Editing an antibody Fv against a Virgibacillus recombinase family protein

The target is a recombinase family protein from an unclassified Virgibacillus: MKCVAYVRTASKNNEVALTKQMEMIKEFISEKNWKLDSVYTDVESGVKVNENLHKMIEDAQKGKIDVIVAADTTRILRTKEMANVLGKLYELNKVHLITVDNRINTFLNDDITVLNVYAYLNECEAKVMSQRIKDGKRFKKQKS

The starting antibody has heavy (H:) and light (L:) chains, each numbered sequentially, while target residues take no prefix: VH: QVQLVQSGAEVKKPGASVKVSCKASGYWSLVRNINWVRQAPGQGLEWMGLIPINKQGFNYAQKLQGRVTMTTDTSTSTAYMELRSLRSDDTAVYYCARNPKAKREHYWGQGTLVTVSS VL: DIQMTQSPSSLSASVGDRVTITCKASQNIFINIGWYQQKPGKAPKRLIYSGSKLDSGVPSRFSGSGSGTEFTLTISNLQPEDFATYYCQQYFTEDRTFGQGTKLEIK

Folding the sequences together gives this model.
Amino acid sequence: MKCVAYVRTASKNNEVALTKQMEMIKEFISEKNWKLDSVYTDVESGVKVNENLHKMIEDAQKGKIDVIVAADTTRILRTKEMANVLGKLYELNKVHLITVDNRINTFLNDDITVLNVYAYLNECEAKVMSQRIKDGKRFKKQKS
Amino acid sequence: QVQLVQSGAEVKKPGASVKVSCKASGYWSLVRNINWVRQAPGQGLEWMGLIPINKQGFNYAQKLQGRVTMTTDTSTSTAYMELRSLRSDDTAVYYCARNPKAKREHYWGQGTLVTVSS
Amino acid sequence: DIQMTQSPSSLSASVGDRVTITCKASQNIFINIGWYQQKPGKAPKRLIYSGSKLDSGVPSRFSGSGSGTEFTLTISNLQPEDFATYYCQQYFTEDRTFGQGTKLEIK
């Protein structure tokens, strides 16, 4: 079984976050007696956003990946488009998706619509956080 | 109709092994995984394990670790469950169940009675 | 290891009644629960998955609700063919445990 990890951080200087994700994933995979074949890593602070996520999807379409493991849904189900792409690959028997917290586990739960629910929630949380950052910056400017 | 047809009833002695087959009509591409569930006489359902059709990530119930093996043969659209070192409390009806892709019925085989007696 | 506890263990009701079967998980399983019906000598049949979604061909008088640790199967307007044993199953963890079953009998 070709098992891969997807890890992601919003900042290039956050090696601790990437290390934590990898430790969680490796422990999870070890408990299943699976072997980790490769790791796809994205750092969102660059010109090429989601480059390795797209490469991972392409490899899954080619049948090179059996299961994708991520630490949680915020790492891999960030948009409606990603939920749709991963859901289609699952429906075609191309790939399984697991998060370490078992919120997503396509081996156990065959209701693929749950991917869209998490993608929606994650998009909403990102919009709320973006607005709070903008409001914080305006408040600082007004005080100064 | 899509059907799952299981092998016939078996009588085994303690210490022997049994291999139950589960043949699916239709294409393997319509199946996500095969589950195995057993039911002792007069008892409830007991999940035994599953095997995904992509041939990886099978998982067995902890109680059965070391005694059970589940396999699939895509060329014949057949799943197999082998239980080794049989004991009298392994007497049960063994069911396979196929989880189809979305919006299709969850199908079960007809069951296979395995009797373990000396 | 997640335990699933059904209540009641058995239940008597009349045709036309509304009945409720409860399943409690020993830990949060979110919506990862299915409900199954089994008649004597027959294979089980899944009625409900993901807590509340009806499987194909299941009459709308069956409904599921709940999330987290407490879940309910409700059967409205009971019919003669509904007298059977009902099981819940969690599939949040790999051990995919069943509840002990609830036998629904005609009064």
């Amino acid at each position: 079984m070709k098992c891969v990890a997807y890890v992601r951080t919003a900042s290039k200087n956050n090696e601790v976050a990437l290390t934590k994700q990898m430790e969680m994933i490796k422990e999870f995979i070890s408990e299943k007696n699976w072997k980790l074949d490769s790791v796809y890593t994205d750092v969102e602070s660059g010109v090429k956003v989601n480059e390795n996520l797209h490469k991972m999807i392409e490899d899954a379409q080619k049948g090179k990946i059996d299961v994708i493991v991520a630490a949680d849904t915020t790492r891999i189900l960030r948009t409606k488009e990603m939920a749709n792409v991963l859901g289609k690959l699952y429906e075609l028997n191309k790939v399984h998706l697991i998060t370490v917290d078992n919120r997503i586990n396509t081996f156990l739960n065959d209701d693929i619509t749950v991917l869209n629910v998490y993608a929606y929630l994650n998009e909403c949380e990102a919009k709320v956080m973006s607005q709070r950052i903008k409001d914080g910056k305006r408040f600082k400017k007004q005080k100064s | 109709q899509v059907q799952l047809v299981q092998s016939g009833a078996e009588v085994k002695k303690p210490g022997a092994s049994v291999k139950v087959s589960c043949k699916a009509s239709g294409y393997w591409s319509l199946v996500r995984n095969i589950n195995w569930v057993r039911q002792a006489p007069g008892q409830g359902l007991e999940w035994m394990g599953l095997i995904p059709i992509n041939k990886q990530g099978f998982n067995y119930a902890q109680k059965l670790q070391g005694r059970v093996t589940m396999t699939t043969d895509t060329s014949t659209s057949t799943a197999y469950m082998e239980l080794r070192s049989l004991r009298s409390d392994d007497t049960a009806v063994y069911y396979c169940a196929r989880n189809p892709k979305a919006k299709r019925e969850h199908y079960w085989g007809q069951g296979t009675l395995v009797t373990v007696s000396s | 290891d997640i335990q699933m506890t059904q209540s009641p263990s058995s239940l008597s009701a009349s045709v036309g009644d509304r009945v409720t079967i409860t399943c409690k998980a020993s830990q949060n399983i979110f919506i990862n629960i299915g409900w199954y019906q089994q008649k004597p000598g027959k294979a089980p049949k899944r009625l409900i998955y993901s807590g509340s979604k009806l499987d194909s061909g299941v009459p709308s008088r069956f409904s599921g609700s709940g999330s987290g640790t407490e879940f309910t199967l409700t059967i409205s307007n009971l019919q003669p063919e509904d007298f059977a044993t009902y099981y819940c199953q969690q599939y949040f963890t790999e051990d995919r445990t069943f509840g002990q079953g609830t036998k629904l009998e005609i009064k």

Structures and outcomes alike are computed, so every verdict comes from a prediction and none from an assay.

Trial 1. The H:Q56→P variant, set against the starting design, is a weaker predicted binder. In CDR-H2, the glutamine rests against target loop residues M1 and D66. Proline is shorter and restricts the backbone, which might disturb that fit in the loop as it stands, but the variant has no reliable pose to inspect. The starting design remains the incumbent, the best so far.

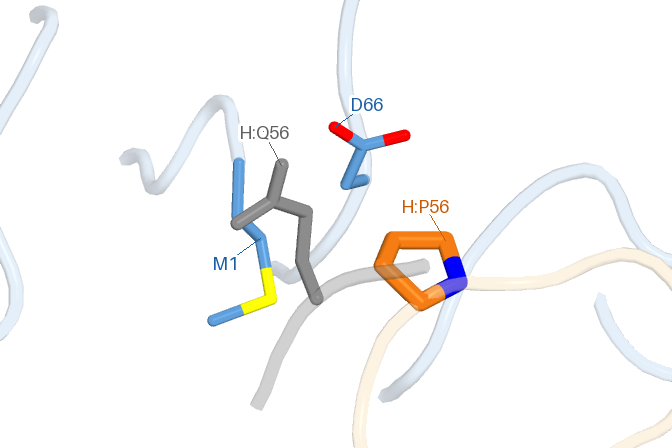
H:Q56→P beside target M1 and D66, with the old side chain gray, the new one orange and target residues blue. Only one of the repeated predictions is pictured each time, with dashes for its possible hydrogen bonds; the text goes by what most predictions agree on, which may be fewer bonds.

Trial 2. The binder carrying L:S50→R is predicted to underperform the incumbent. This CDR-L2 serine lies against target D111 and hydrogen bonds to it. Arginine offers a complementary charge, yet the variant cannot be placed with confidence. A long side chain may be unable to reproduce the close approach of a small hydroxyl. The edit is dropped.

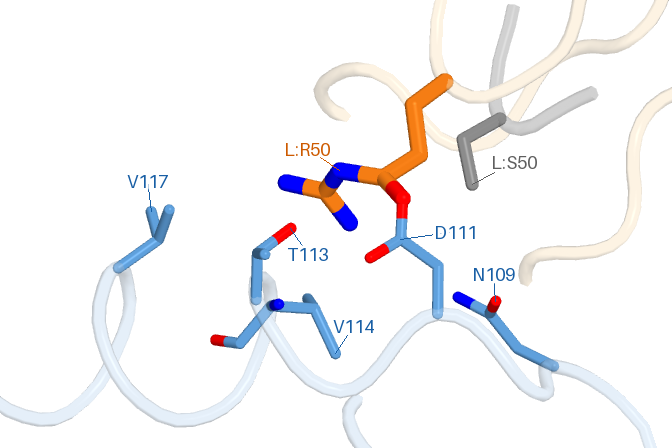
L:S50→R with target N109, D111, T113, V114 and V117.

Trial 3. With H:I53→L + L:R96→Y, the modelled grip on the target loosens. H:I53 in CDR-H2 only grazes N93, whereas L:R96 in CDR-L3 leans on L108 and hydrogen bonds to its backbone. Losing the arginine's flexible donor is a plausible cost, but the new contacts are uncertain and neither edit is tested alone. Both are discarded.

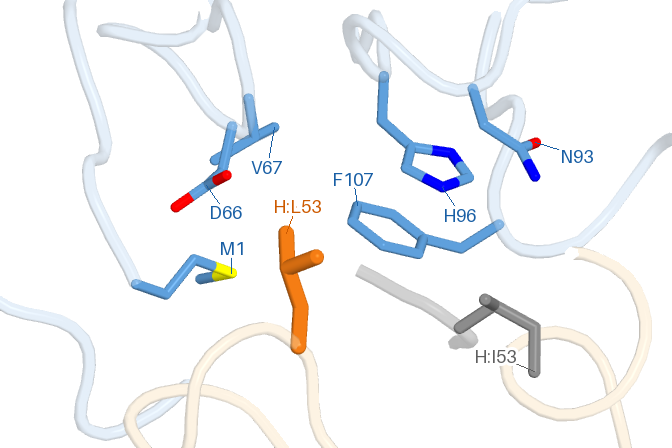
H:I53→L, laid onto the earlier design's pose, with target M1, D66, V67, N93, H96 and F107.

Trial 4. Predicted binding strength for L:S50→A is lower than for the incumbent. Alanine keeps the position small but removes the hydroxyl that bonds to D111. Although no dependable pose emerges, the result suggests that small size is insufficient and that the hydrogen bond itself matters. Serine stays.

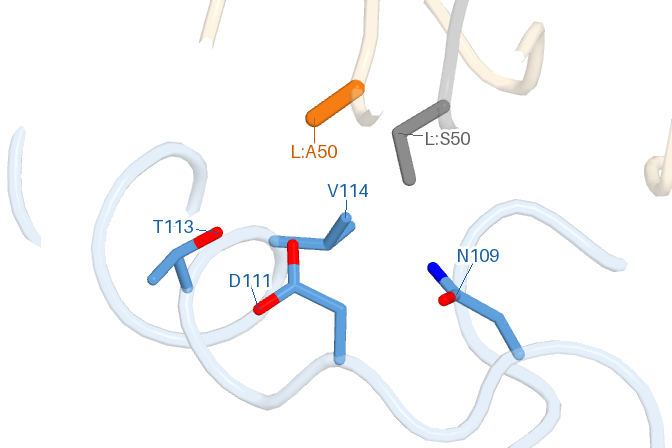
L:S50→A with target N109, D111, T113 and V114.

Trial 5. L:F30→Y + L:R96→K is, by prediction, a probable improvement. In CDR-L1, the phenylalanine's packing against R103 gives way to a hydrogen bond from tyrosine. The lysine, a flexible cationic donor like arginine, preserves both the contact with L108 and the bond to its backbone. Elsewhere, H:N99 gains a hydrogen bond to D110, while L:S50 and L:K53 lose their packing against D111. The benefit cannot be assigned to either edit, and both enter the new incumbent.

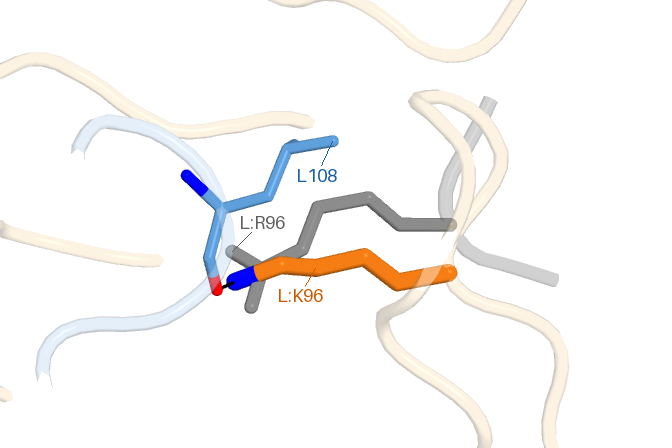
L:R96→K beside target L108.

Trial 6. H:P52→Y + L:N32→Y is expected to strongly disfavor complex formation. In the incumbent, the CDR-H2 proline sits against F107 and the CDR-L1 asparagine hydrogen bonds to N109. Both edits add a large ring beside the same target loop, so crowding or loss of the asparagine's bond could be responsible. Without a credible pose, this trial cannot separate their effects, and the pair is rejected.

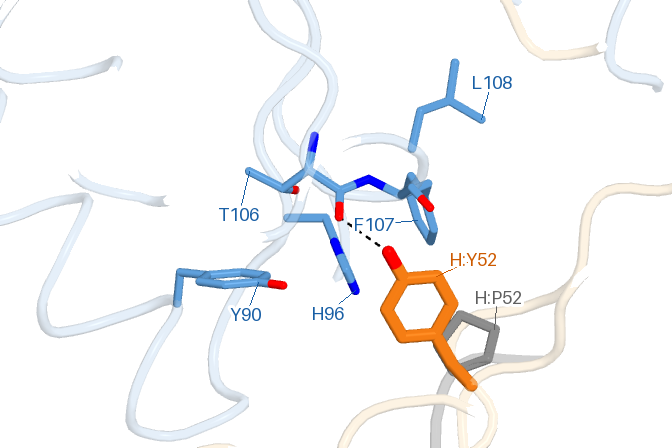
H:P52→Y with target Y90, H96, T106, F107 and L108.

Trial 7. The H:Q56→P + H:G57→Y variant, set against the incumbent, is a stronger predicted binder. Neither CDR-H2 position holds a steady target contact in the incumbent. After the edits, proline meets M1, and tyrosine lies against M1, W34 and F107, a hydrophobic group well suited to an aromatic ring. Proline alone is unfavorable in trial 1, which hints that the tyrosine or the combination supplies the gain, but the background differs and tyrosine is not tested alone. Both edits are carried forward.

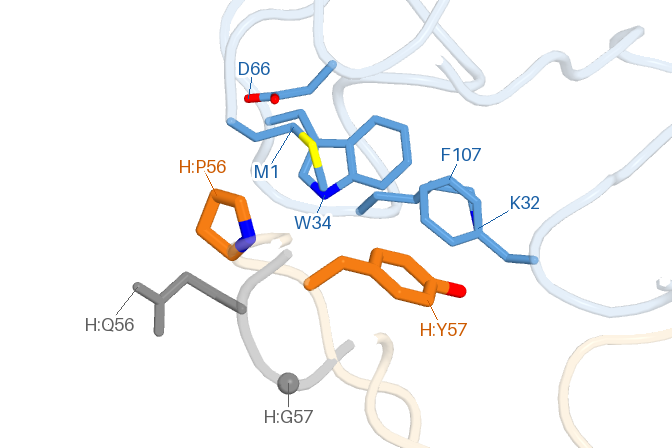
H:Q56→P + H:G57→Y with target M1, K32, W34, D66 and F107.

Trial 8. The binder carrying H:N54→S + L:S50→E falls far below the incumbent in predicted binding. H:N54 in CDR-H2 merely brushes N93, while L:S50 still bonds to D111. The variant's arrangement is unresolved, but glutamate would replace a hydrogen bond donor with a negative charge beside an aspartate. That reading fits the other losses of this serine, though the heavy chain edit may contribute. Neither is kept.

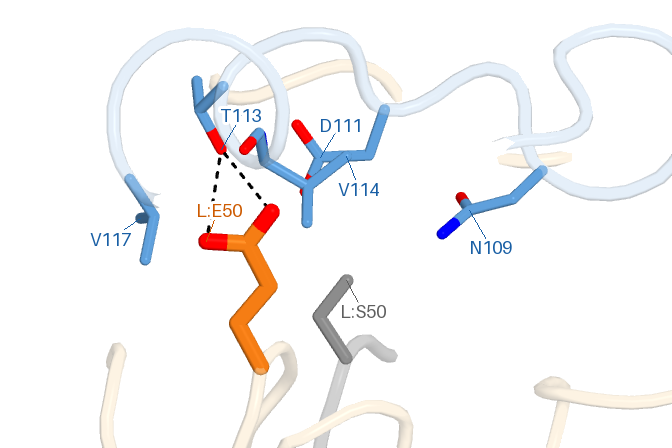
L:S50→E with target N109, D111, T113, V114 and V117.

Trial 9. With L:K53→N + L:F92→R, the computed grip loosens sharply. L:K53 in CDR-L2 forms a salt bridge with D111 and a hydrogen bond to T113. L:F92 in CDR-L3 rests on N102 and shares a backbone hydrogen bond with it. Asparagine lacks lysine's charge and reach, and arginine puts a charge in place of an aromatic ring. Either could hurt, and no trustworthy pose distinguishes them. The incumbent stands.

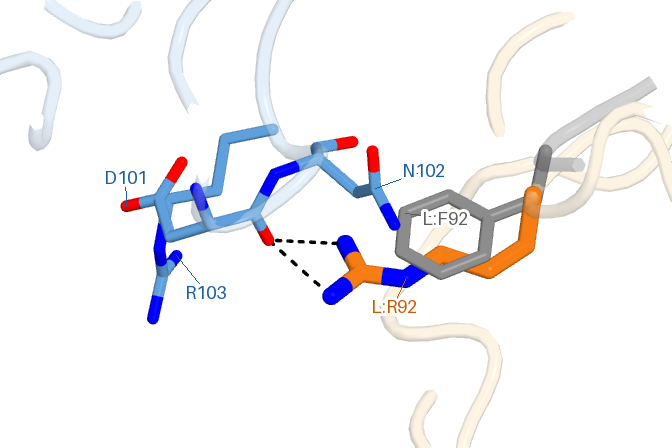
L:F92→R with target D101, N102 and R103.

Trial 10. Computed binding strength for L:F92→L is lower than for the incumbent. Leucine remains hydrophobic and could in principle retain the backbone bond with N102, although its contacts cannot be established. The decline suggests that phenylalanine's broad, flat ring matters, either in covering N102 or in shaping its own loop. Phenylalanine is retained.

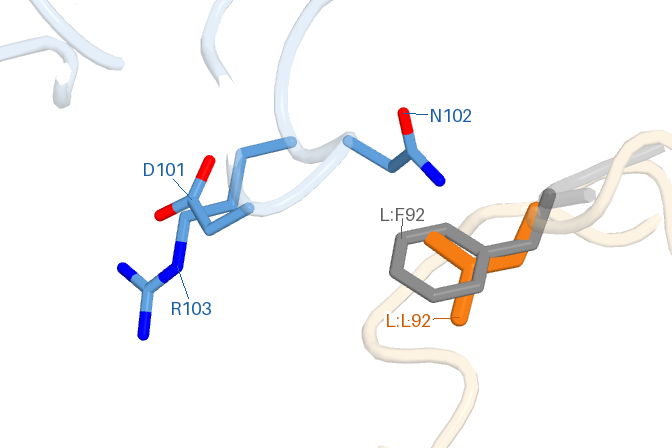
L:F92→L with target D101, N102 and R103.

Trial 11. L:Y30→N is a probable improvement in predicted binding. The tyrosine by now both bonds to R103 and packs against it, whereas the smaller asparagine only skims R103 and Y118. Elsewhere, H:R32 in CDR-H1 recovers a salt bridge with E91 seen in the starting design, and L:N32 loses its hydrogen bond to N109. The interface may settle differently, but these contacts do not clearly explain the gain. The edit joins the incumbent.

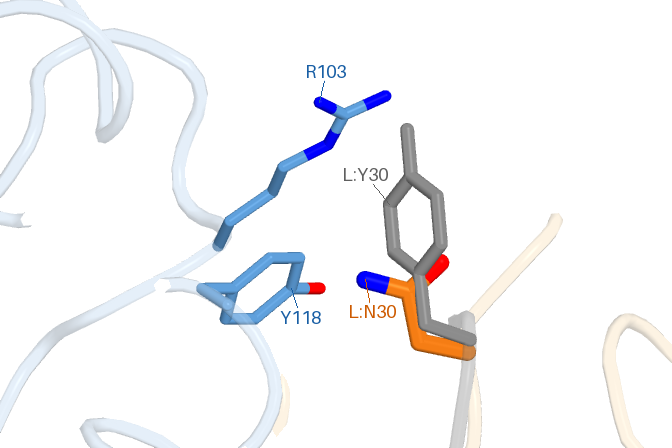
L:Y30→N with target R103 and Y118.

Trial 12. H:P56→R + L:K96→R is predicted to disfavor complex formation by a wide margin. The proline touches M1, and the lysine lies against L108 and bonds to its backbone. Arginine at L:96 makes those same contacts in the starting design, so suspicion falls more on losing the proline, which may help position H:Y57. This remains an inference, since the edits are paired and their pose is uncertain. Both are dropped.

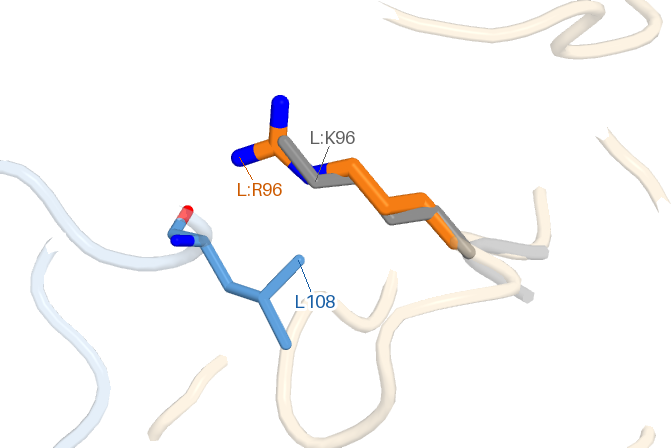
L:K96→R, laid onto the earlier design's pose, beside target L108.

Trial 13. The L:Y91→K variant, set against the incumbent, is a far weaker predicted binder. This CDR-L3 tyrosine presses against N109, in the target loop that runs through F107 and D111. The lysine variant finds no convincing placement. A slender, charged chain probably cannot replace the ring's packing surface, even with acidic D110 and D111 next along the target. Tyrosine stays.

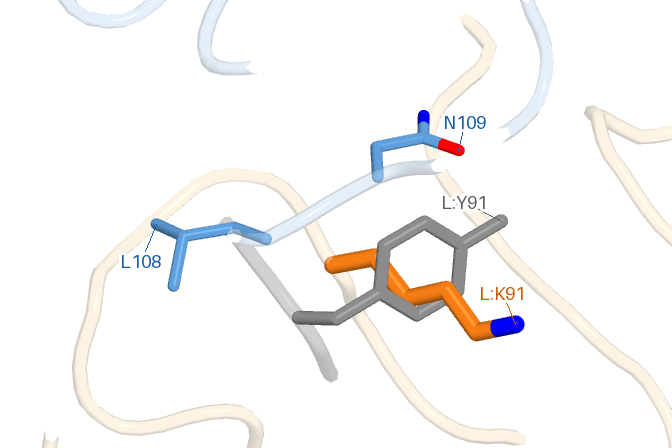
L:Y91→K with target L108 and N109.

Trial 14. The binder carrying H:Y57→I + L:S50→K is expected to underperform the incumbent severely. The edits remove the ring that spans M1, W34 and F107, together with the hydroxyl that bonds to D111. Isoleucine may cover the hydrophobic group less well, and lysine, like arginine, may be a poor substitute for serine's short hydrogen bond. Their contacts and separate costs are unknown, and neither is adopted.

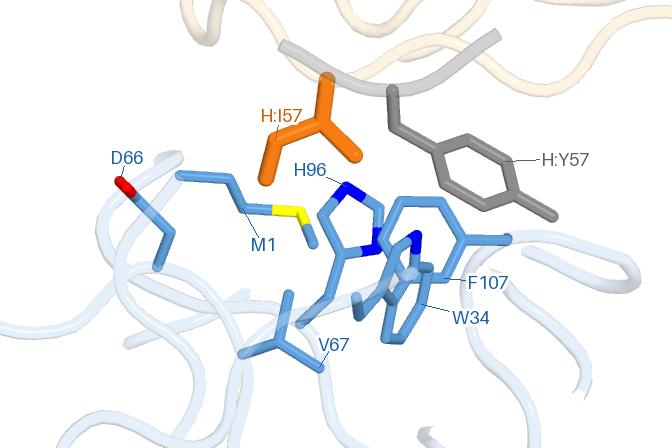
H:Y57→I with target M1, W34, D66, V67, H96 and F107.

Trial 15. With H:N99→F + L:Y91→R, the modelled grip loosens greatly. H:N99 in CDR-H3 nestles against D110 and hydrogen bonds to it, a bond that a phenylalanine side chain cannot make. Arginine removes the ring on N109, echoing the lysine of trial 13. No reliable structure shows which loss matters more, and the incumbent is unchanged.

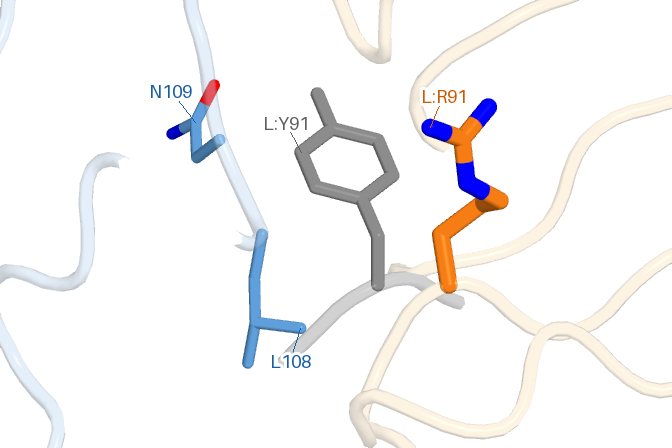
L:Y91→R with target L108 and N109.

Trial 16. H:P52→Y is predicted to strongly favor complex formation relative to the incumbent. Proline contacts only F107. Tyrosine keeps that contact, extends to the target's strand histidine H96, and hydrogen bonds to the backbone of T106 and F107. Its ring and hydroxyl apparently outweigh the packing lost between H:N99 and D110 and between L:K96 and L108. The same edit appears in trial 6, so the setback there may reflect L:N32→Y or the earlier background. This time it is kept.

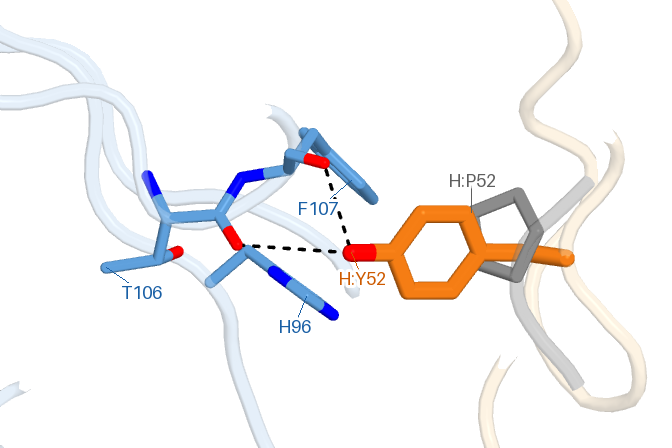
H:P52→Y with target H96, T106 and F107.

The best design overall carries H:P52→Y + H:Q56→P + H:G57→Y + L:F30→N + L:R96→K. Its interface is modelled with confidence, and it is predicted to bind far better than the start.

Its sequence is: VH: QVQLVQSGAEVKKPGASVKVSCKASGYWSLVRNINWVRQAPGQGLEWMGLIYINKPYFNYAQKLQGRVTMTTDTSTSTAYMELRSLRSDDTAVYYCARNPKAKREHYWGQGTLVTVSS VL: DIQMTQSPSSLSASVGDRVTITCKASQNININIGWYQQKPGKAPKRLIYSGSKLDSGVPSRFSGSGSGTEFTLTISNLQPEDFATYYCQQYFTEDKTFGQGTKLEIK

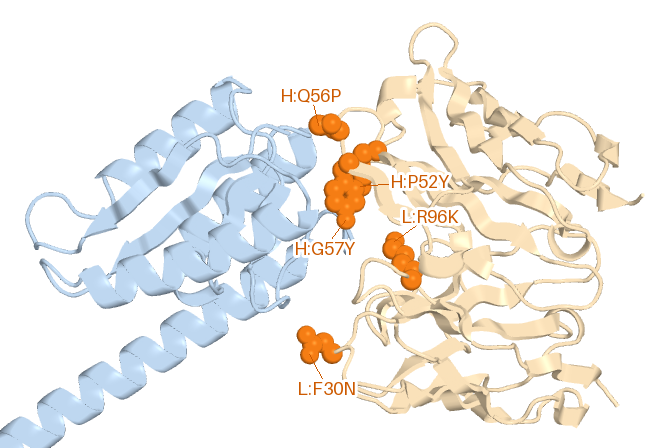
The whole final complex, with the target pale blue, the binder pale orange and side chains that differ from the start as orange spheres.

Against this target, the predictions favor aromatic packing and well-placed hydrogen bonds along the loop from T106 to D111. On the heavy chain, they favor tyrosine at H:52 against target H96 and F107, and proline at H:56 paired with tyrosine at H:57, whose ring covers M1, W34 and F107. On the light chain, they favor rings at L:91 and L:92 against N109 and N102, and a small hydroxyl at L:50 for D111. Lysine at L:96 belongs to a favorable pair, while L:30 does better with asparagine than with tyrosine.

Other contacts complete the modelled interface, though none is tested alone. H:N99 bonds to D110, H:R32 bonds to N93 and the backbone of Y90, and L:Y49 rests on D111. Salt bridges join L:K53 and H:R104 to D111, H:K55 to D66, and L:E94 to K32.

The predictions discourage replacing L:S50 with alanine or a charged residue, trading the L:91 ring for a positive charge, and reducing L:F92 to leucine. Although the target loop is acidic, added positive charge does not appear to make up for a lost ring or a lost short hydrogen bond.